# Shaping a nanobody against RNA polymerase subunit H

The target sequence, from DNA-directed RNA polymerase subunit H: MRWKWLPYHEKLSMAQAKRELKALNIDIEELPLIKISDAVLIDMEERGVRIKVGDIIKISRNSKVAGEGYEYYRRVVL

The starting binder, a 120-residue nanobody: QVQLQESGGGLVQPGGSLRLSCTASESILSFRSIGWYRQISGKERELVARIFIADSKLDYSDSVKGRFTITRDNTKNTVYLQMNSLKRGDTAVYYCNAIYWDRGDIVAIWGQGTQVTVSS

The two are predicted to dock like this:
Amino acid sequence: MRWKWLPYHEKLSMAQAKRELKALNIDIEELPLIKISDAVLIDMEERGVRIKVGDIIKISRNSKVAGEGYEYYRRVVL
Amino acid sequence: QVQLQESGGGLVQPGGSLRLSCTASESILSFRSIGWYRQISGKERELVARIFIADSKLDYSDSVKGRFTITRDNTKNTVYLQMNSLKRGDTAVYYCNAIYWDRGDIVAIWGQGTQVTVSS
Repeated sequence: MRWKWLPYHEKLSMAQAKRELKALNIDIEELPLIKISDAVLIDMEERGVRIKVGDIIKISRNSKVAGEGYEYYRRVVL
Repeated sequence: QVQLQESGGGLVQPGGSLRLSCTASESILSFRSIGWYRQISGKERELVARIFIADSKLDYSDSVKGRFTITRDNTKNTVYLQMNSLKRGDTAVYYCNAIYWDRGDIVAIWGQGTQVTVSS
């Protein structure tokens, strides 16, 4: 049984990433980086998500308080 | 972990006013920005108004300029949205959002939302 506050990682389409980050006034260039060799990204590929350098990964974490949410983003690099 | 608590939503007639409040569990002075987004039923969340903390710049969507005013009270870690001249198209769930740095990550945190309904 999964706890809903555990981080959830998803790859955003380029259009979705541009739209979300613009709405938040976040530049792609200021995002922290994640290596394509990172264990989380390898696990995502094992589940069938194709990942390449330059992709944007959205990390979501819900609080135990209803309606609250934590969201952050990383950019894939070598 | 920062938490945001919204309040002040409700039912109002067109032309009416409401004031929303969002209180942060920590000082808002360390945030990059804090403000309001809304989600109209069936649509994506959209910016309403925000304050950039470092330079106090205000950012409003075109649809609310002249009608809504965002302000802050740093001593109460609270931001306010004064909504005047409300229209039926302003009906939405209004979410407080803050952007801040947390140990090398830029983080967006969202409150639970407060319903605003404009109907005659």

Numbering runs sequentially along each chain, not by an antibody scheme. On the target, the site combines helical residues such as Ala23, Leu24 and Glu30, loop residues such as Asn25 and Ile26, and a strand from Glu68 to Arg74. The binder meets it with its framework and its variable loops, CDR1, CDR2 and CDR3. Nothing here comes from experiment: structures and binding effects alike are computed predictions.

Each candidate is made by replacing binder residues in the best design so far, and is compared with that design.

## The binder's loops and their charged residues

What happens with Arg32 to Glu in CDR1 and Ile99 to Val in CDR3? Predicted affinity falls. Arg32 hydrogen-bonds to the backbone of target Asn25 and forms a salt bridge with target Glu30, whereas glutamate finds no lasting partner and could repel Glu30. The smaller Val99 touches target Ile26 instead of Leu24.

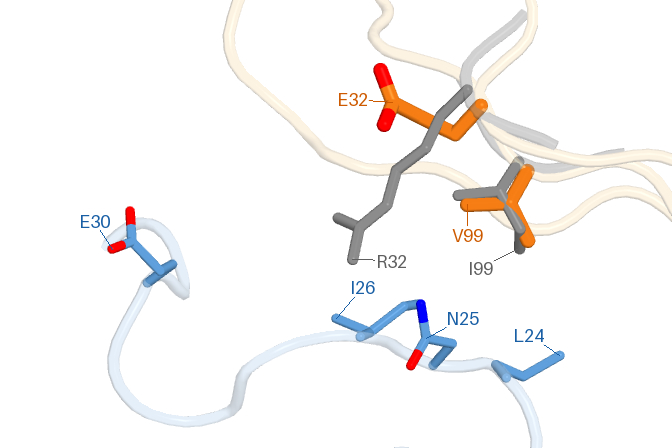
Ile99 to Val and Arg32 to Glu, with old side chains in gray, new ones in orange, and target Leu24, Asn25, Ile26 and Glu30 in blue. Dashes in these pictures mark polar contacts in a single prediction; some don't hold up in repeat predictions, and the text doesn't count them.

How does Arg32 to His fare alongside Asp105 to Leu in CDR3? This is expected to be a much weaker binder, with no reliable placement on the target. Asp105 normally rests against target Tyr72 and pairs with target Arg74. Leucine cannot make that salt bridge, and histidine is shorter than arginine and usually neutral.

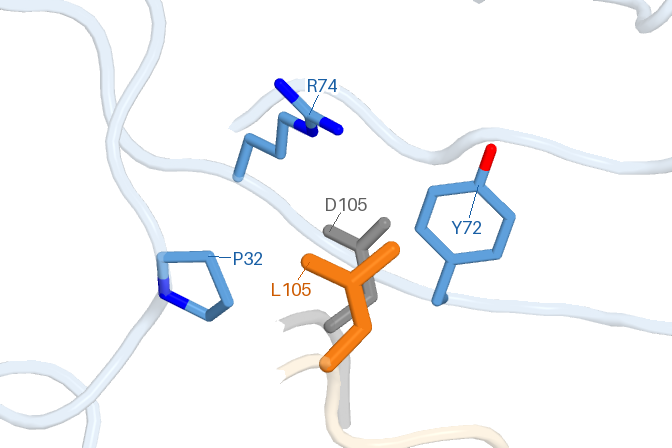
Asp105 to Leu beside target Pro32, Tyr72 and Arg74.

What about Arg50 to Gln in CDR2, with Asp102 to Thr in CDR3? Predicted affinity falls sharply. Arg50 hydrogen-bonds to the backbone of target Ala23, while the shorter glutamine makes no persistent contact. Asp102 only grazes target Tyr70 before its replacement, so the arginine is the likelier loss.

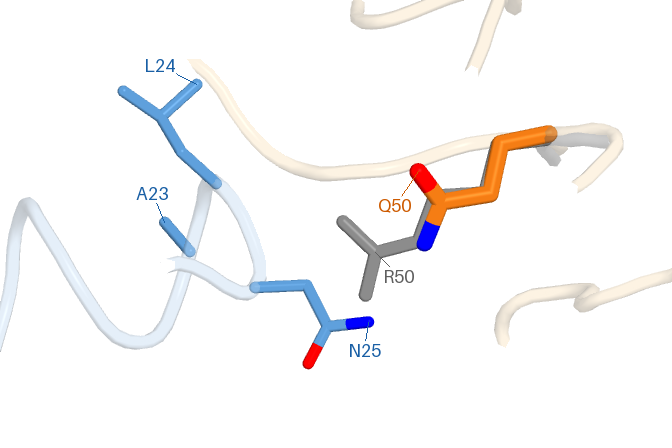
Arg50 to Gln near target Ala23, Leu24 and Asn25.

Where does Arg32 to Lys lead, combined with Arg50 to Ile and, in CDR3, Asn97 to Tyr? The result is expected to bind far more weakly, and its position is uncertain. Lysine keeps the charge but lacks arginine's broad hydrogen-bonding tip, and isoleucine's side chain cannot bond to target Ala23. Tyrosine adds bulk where Asn97 just brushes target Leu24.

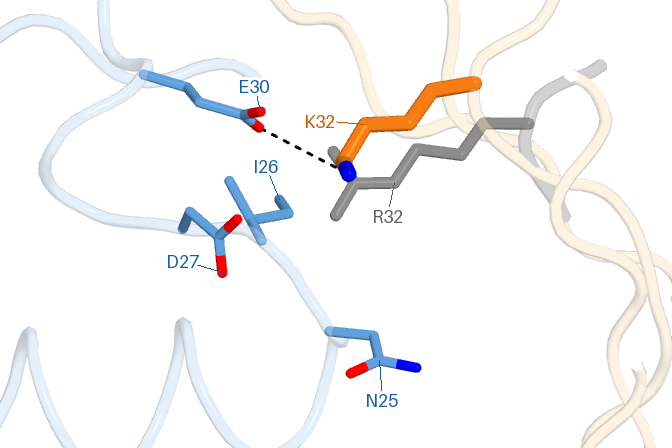
Arg32 to Lys near target Asn25, Ile26, Asp27 and Glu30.

## CDR3 between the target's helical region and strand

What follows from Tyr100 to Phe and Ile106 to Phe, both in CDR3? The candidate is expected to be a weaker binder. Phe100 still lies against target Tyr70 but has no hydroxyl to hydrogen-bond with it, and Phe106 keeps the contact with target Ile26. Binder Arg32 loses its salt bridge to target Glu30, perhaps disturbed by the new ring at 106.

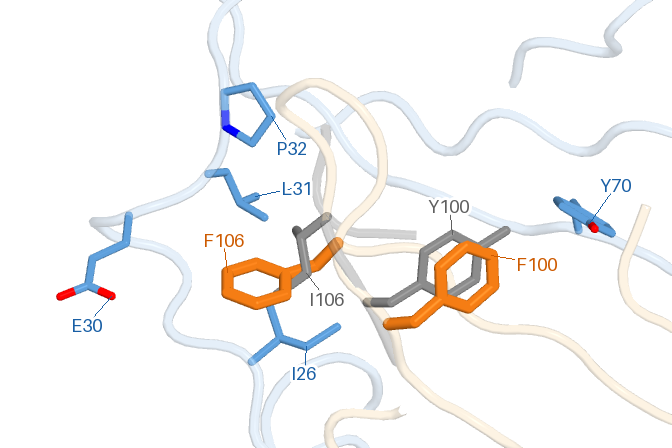
Ile106 to Phe and Tyr100 to Phe, with target Ile26, Glu30, Pro32 and Tyr70.

How do Trp101 to Arg and Val107 to Ile play out in the same loop? Predicted affinity rises. Where tryptophan hardly reaches target Glu30, arginine forms a salt bridge with it. The larger Ile107 extends valine's contact with target Tyr70 to Tyr72 as well. Either gain could matter, and binder Tyr100's hydrogen bond to target Tyr70, lost here, appears dispensable. Both replacements are carried forward.

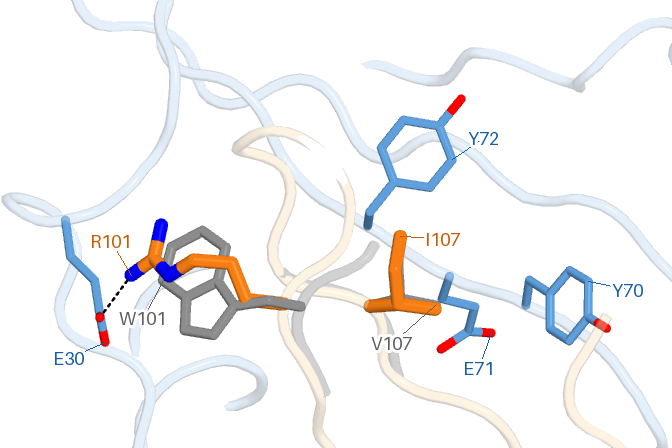
Val107 to Ile and Trp101 to Arg, with target Glu30, Tyr70 and Tyr72.

What comes of Phe52 to Lys in CDR2, with Ile99 to Leu? A stronger binder is expected, and both replacements stay. Lys52 gives up most of phenylalanine's contact with target Asn25. Leucine, however, reaches target Leu24 and Ile26 together, where isoleucine meets only Leu24, and binder Ala108 now touches that leucine too. Fuller coverage of this hydrophobic patch is a plausible explanation.

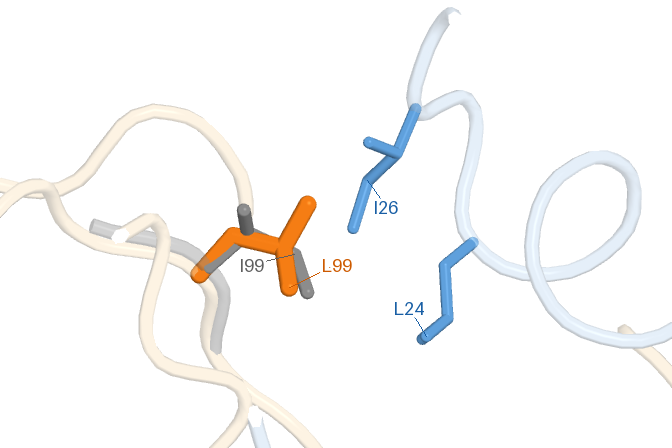
Ile99 to Leu beside target Leu24 and Ile26.

What is the effect of Tyr100 to Arg, Arg103 to Asp and Ile109 to Thr, all in CDR3? Predicted affinity rises, making this the best design so far. The contacts do not explain why. Position 100 loses a faint touch on target Tyr70, position 103 has no regular partner before or after, and Thr109 sits against Tyr70 just as isoleucine does.

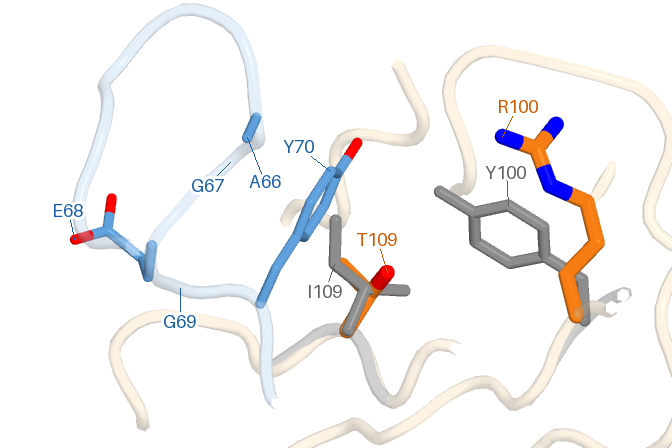
Ile109 to Thr and Tyr100 to Arg, with target Glu68, Gly69 and Tyr70.

## Around target Arg74 and Leu24

How does the design respond to Arg50 to His and Asp105 to Lys? It is expected to become a much weaker binder. Arg50, which by now also leans on target Asn25, gives way to a histidine that scarcely touches it and misses the bond to target Ala23. Lys105 still meets target Tyr72 but puts a positive charge beside target Arg74, probably turning attraction into repulsion.

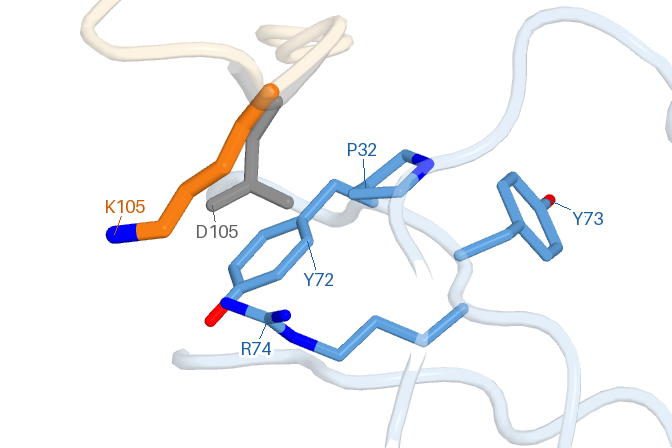
Asp105 to Lys near target Tyr72 and Arg74.

And the CDR3 neighbors Gly104 to Val and Asp105 to Ile? Predicted affinity drops steeply. Valine, like glycine, only skims target Pro32. Ile105 stays against target Tyr72 without the salt bridge to Arg74, while binder Ile107 and Thr109 lose contacts with the strand's tyrosines. Adjacent branched side chains may restrict the loop's shape.

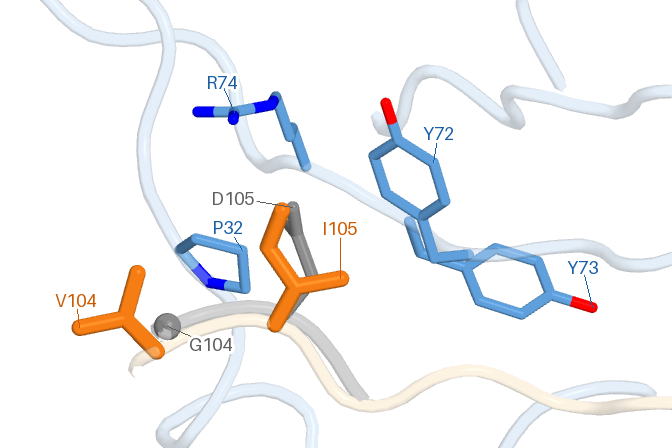
Asp105 to Ile and Gly104 to Val, with target Pro32, Tyr72 and Arg74.

What do Arg32 to Asn, Gly104 to Trp and Ala108 to Met do together? Far weaker binding is predicted, with no dependable model of the complex. Asparagine cannot form a salt bridge, and tryptophan adds great bulk to CDR3. Ala108, in the same loop, touches target Leu24 while its backbone hydrogen-bonds to that of target Glu71, an arrangement that may leave little room for methionine.

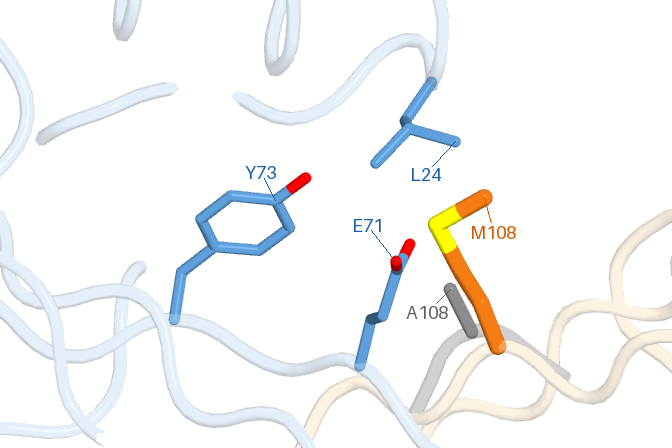
Ala108 to Met near target Leu24, Glu71 and Tyr73.

How does Ala108 to Glu do when paired with Arg50 to Asn? Predicted affinity falls a long way, and the binder's placement is unresolved. In the previous arrangement, glutamate would bring a negative charge beside the target's nonpolar Leu24 and acidic Glu71. Asparagine is probably too short to reproduce Arg50's bond to target Ala23.

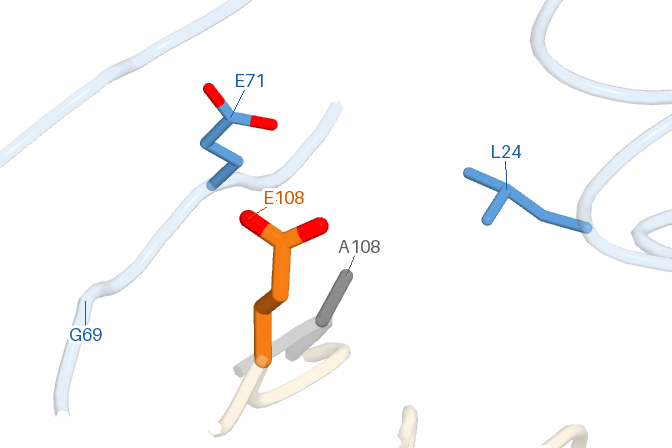
Ala108 to Glu near target Leu24, Gly69 and Glu71.

What if the replacements are Leu99 to Thr and Asp105 to Thr? This candidate is expected to be a considerably weaker binder. The small, polar Thr99 leaves target Ile26 and barely reaches Leu24. Thr105 keeps contact with target Tyr72 but has no charge for Arg74. Hydrophobic packing and a salt bridge are lost together, so their shares cannot be separated.

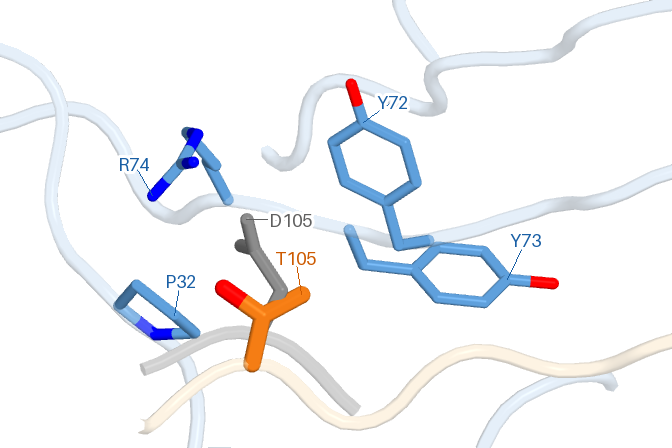
Asp105 to Thr beside target Tyr72 and Arg74.

## The rim of the site and the target's Asn25 loop

What results from Asp59 to Tyr in CDR2 and Gly104 to Lys? There is a large fall in predicted affinity. Tyr59 gains only a glancing contact with target Asn25, and Lys104 remains as marginal to target Pro32 as glycine. The effect may be indirect: binder Arg50 loses its hold on target Ala23 and Asn25, and binder Trp110 loses contact with target Leu24.

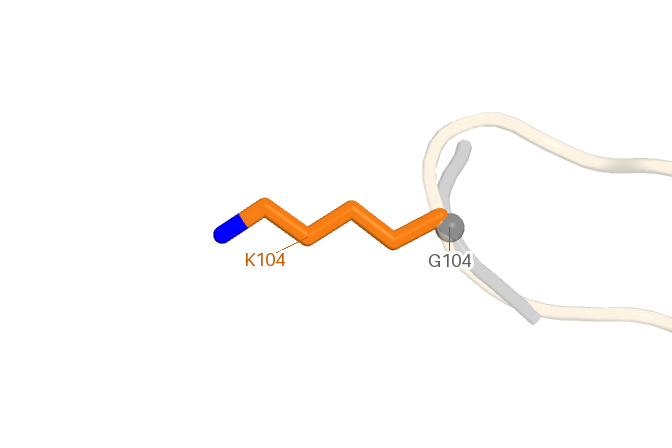
Gly104 to Lys, with no target residue close enough to be drawn.

How do Arg32 to Thr and Leu99 to Met work out? A much weaker binder is expected. Methionine preserves leucine's contacts with target Leu24 and Ile26, although binder Ala108 parts from that patch. Threonine keeps neither of Arg32's links to target Asn25 and Glu30, which makes it the more obvious suspect.

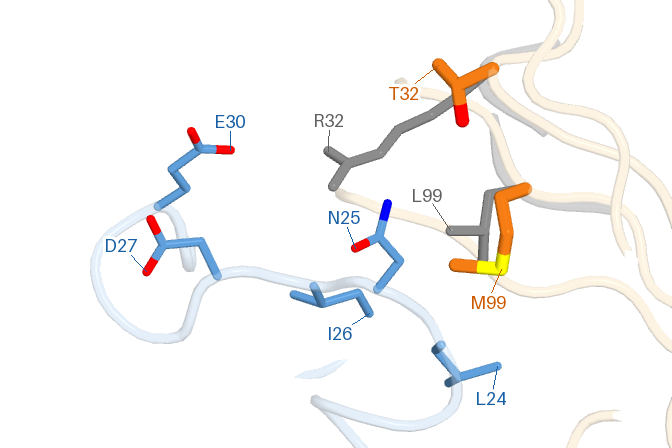
Leu99 to Met and Arg32 to Thr, with target Leu24, Asn25, Ile26 and Glu30.

What happens when Arg32 to Lys and Arg50 to Ser accompany Ile106 to Tyr? Predicted affinity falls heavily. Tyr106 retains isoleucine's contacts with target Ile26 and Glu30 and adds a hydrogen bond to Glu30. Yet neither Lys32 nor Ser50 holds on to the target, and binder Leu99, Asp105 and Ile107 each lose packing. The new bond apparently cannot make up the difference.

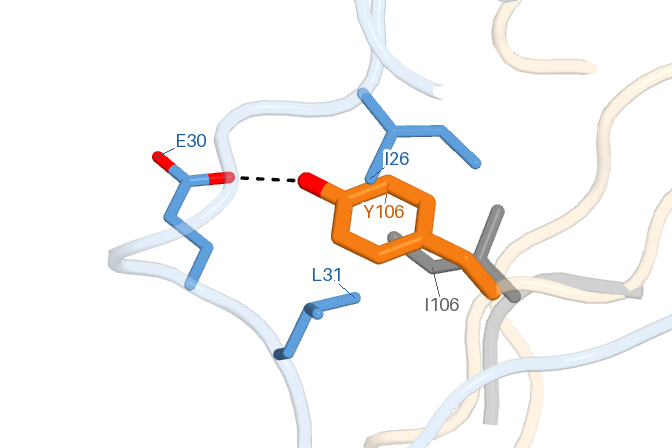
Ile106 to Tyr beside target Ile26, Glu30 and Leu31.

What about Asp105 to Met with Thr109 to Met? Weaker binding is predicted. Met109 touches target Tyr70 as threonine does. Met105 lies against target Tyr72 and also Pro32, which may partly offset the missing salt bridge to target Arg74, while binder Ile107 slips off Tyr72.

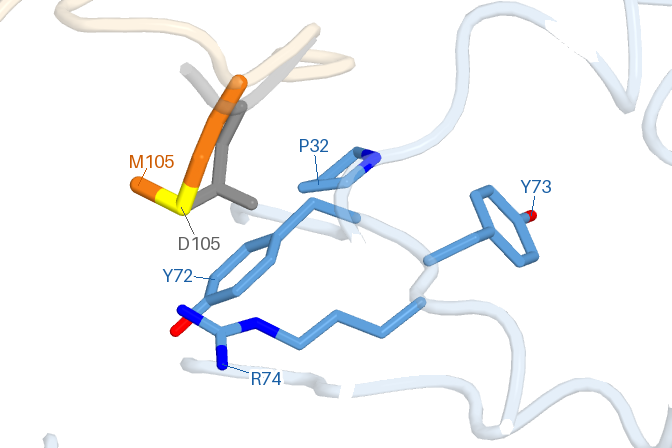
Asp105 to Met beside target Pro32, Tyr72 and Arg74.

## What the target asks of a binder

The best design overall carries Phe52 to Lys, Ile99 to Leu, Tyr100 to Arg, Trp101 to Arg, Arg103 to Asp, Val107 to Ile and Ile109 to Thr. It is expected to be a much stronger binder than the starting design, and its interface is modelled with confidence.

Its sequence: QVQLQESGGGLVQPGGSLRLSCTASESILSFRSIGWYRQISGKERELVARIKIADSKLDYSDSVKGRFTITRDNTKNTVYLQMNSLKRGDTAVYYCNALRRDDGDIIATWGQGTQVTVSS

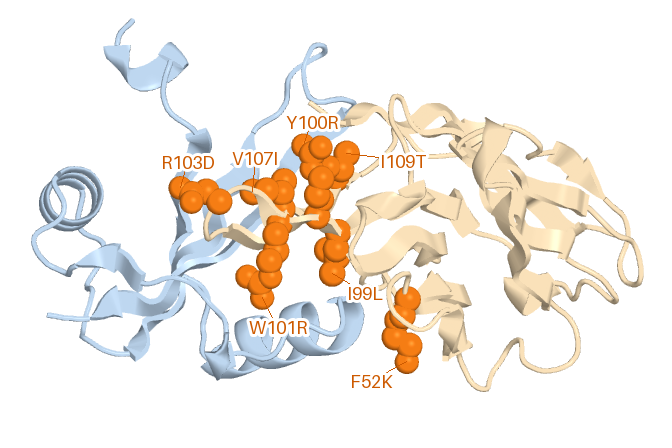
The whole final complex, with the target pale blue, the binder pale orange, and side chains that differ from the start as orange spheres.

Because replacements always come in combination, lessons about single positions remain inferences. The predictions favor arginines at binder positions 32 and 101 for target Glu30, arginine at 50 for the backbone of target Ala23, and aspartate at 105 for target Arg74. Between these polar anchors they favor aliphatic side chains: binder Leu99 across target Leu24 and Ile26, Ile106 against Ile26, and Ile107 across the target's Tyr70 and Tyr72. A small Ala108 suits the spot where the binder's backbone pairs with the target strand.

The framework contributes too, though its residues go untested. Binder Tyr37 holds target Ala23 and Leu24, binder Glu44 pairs with target Arg19, and binder Trp110 engages target Leu24, Gly69 and Glu71.

The predictions argue against giving up binder Arg32, Arg50 or Asp105, even for lysine at 32, and against placing a positive charge beside target Arg74. They also discourage enlarging binder Gly104 or Ala108, shrinking position 99, or putting an aromatic ring at 106.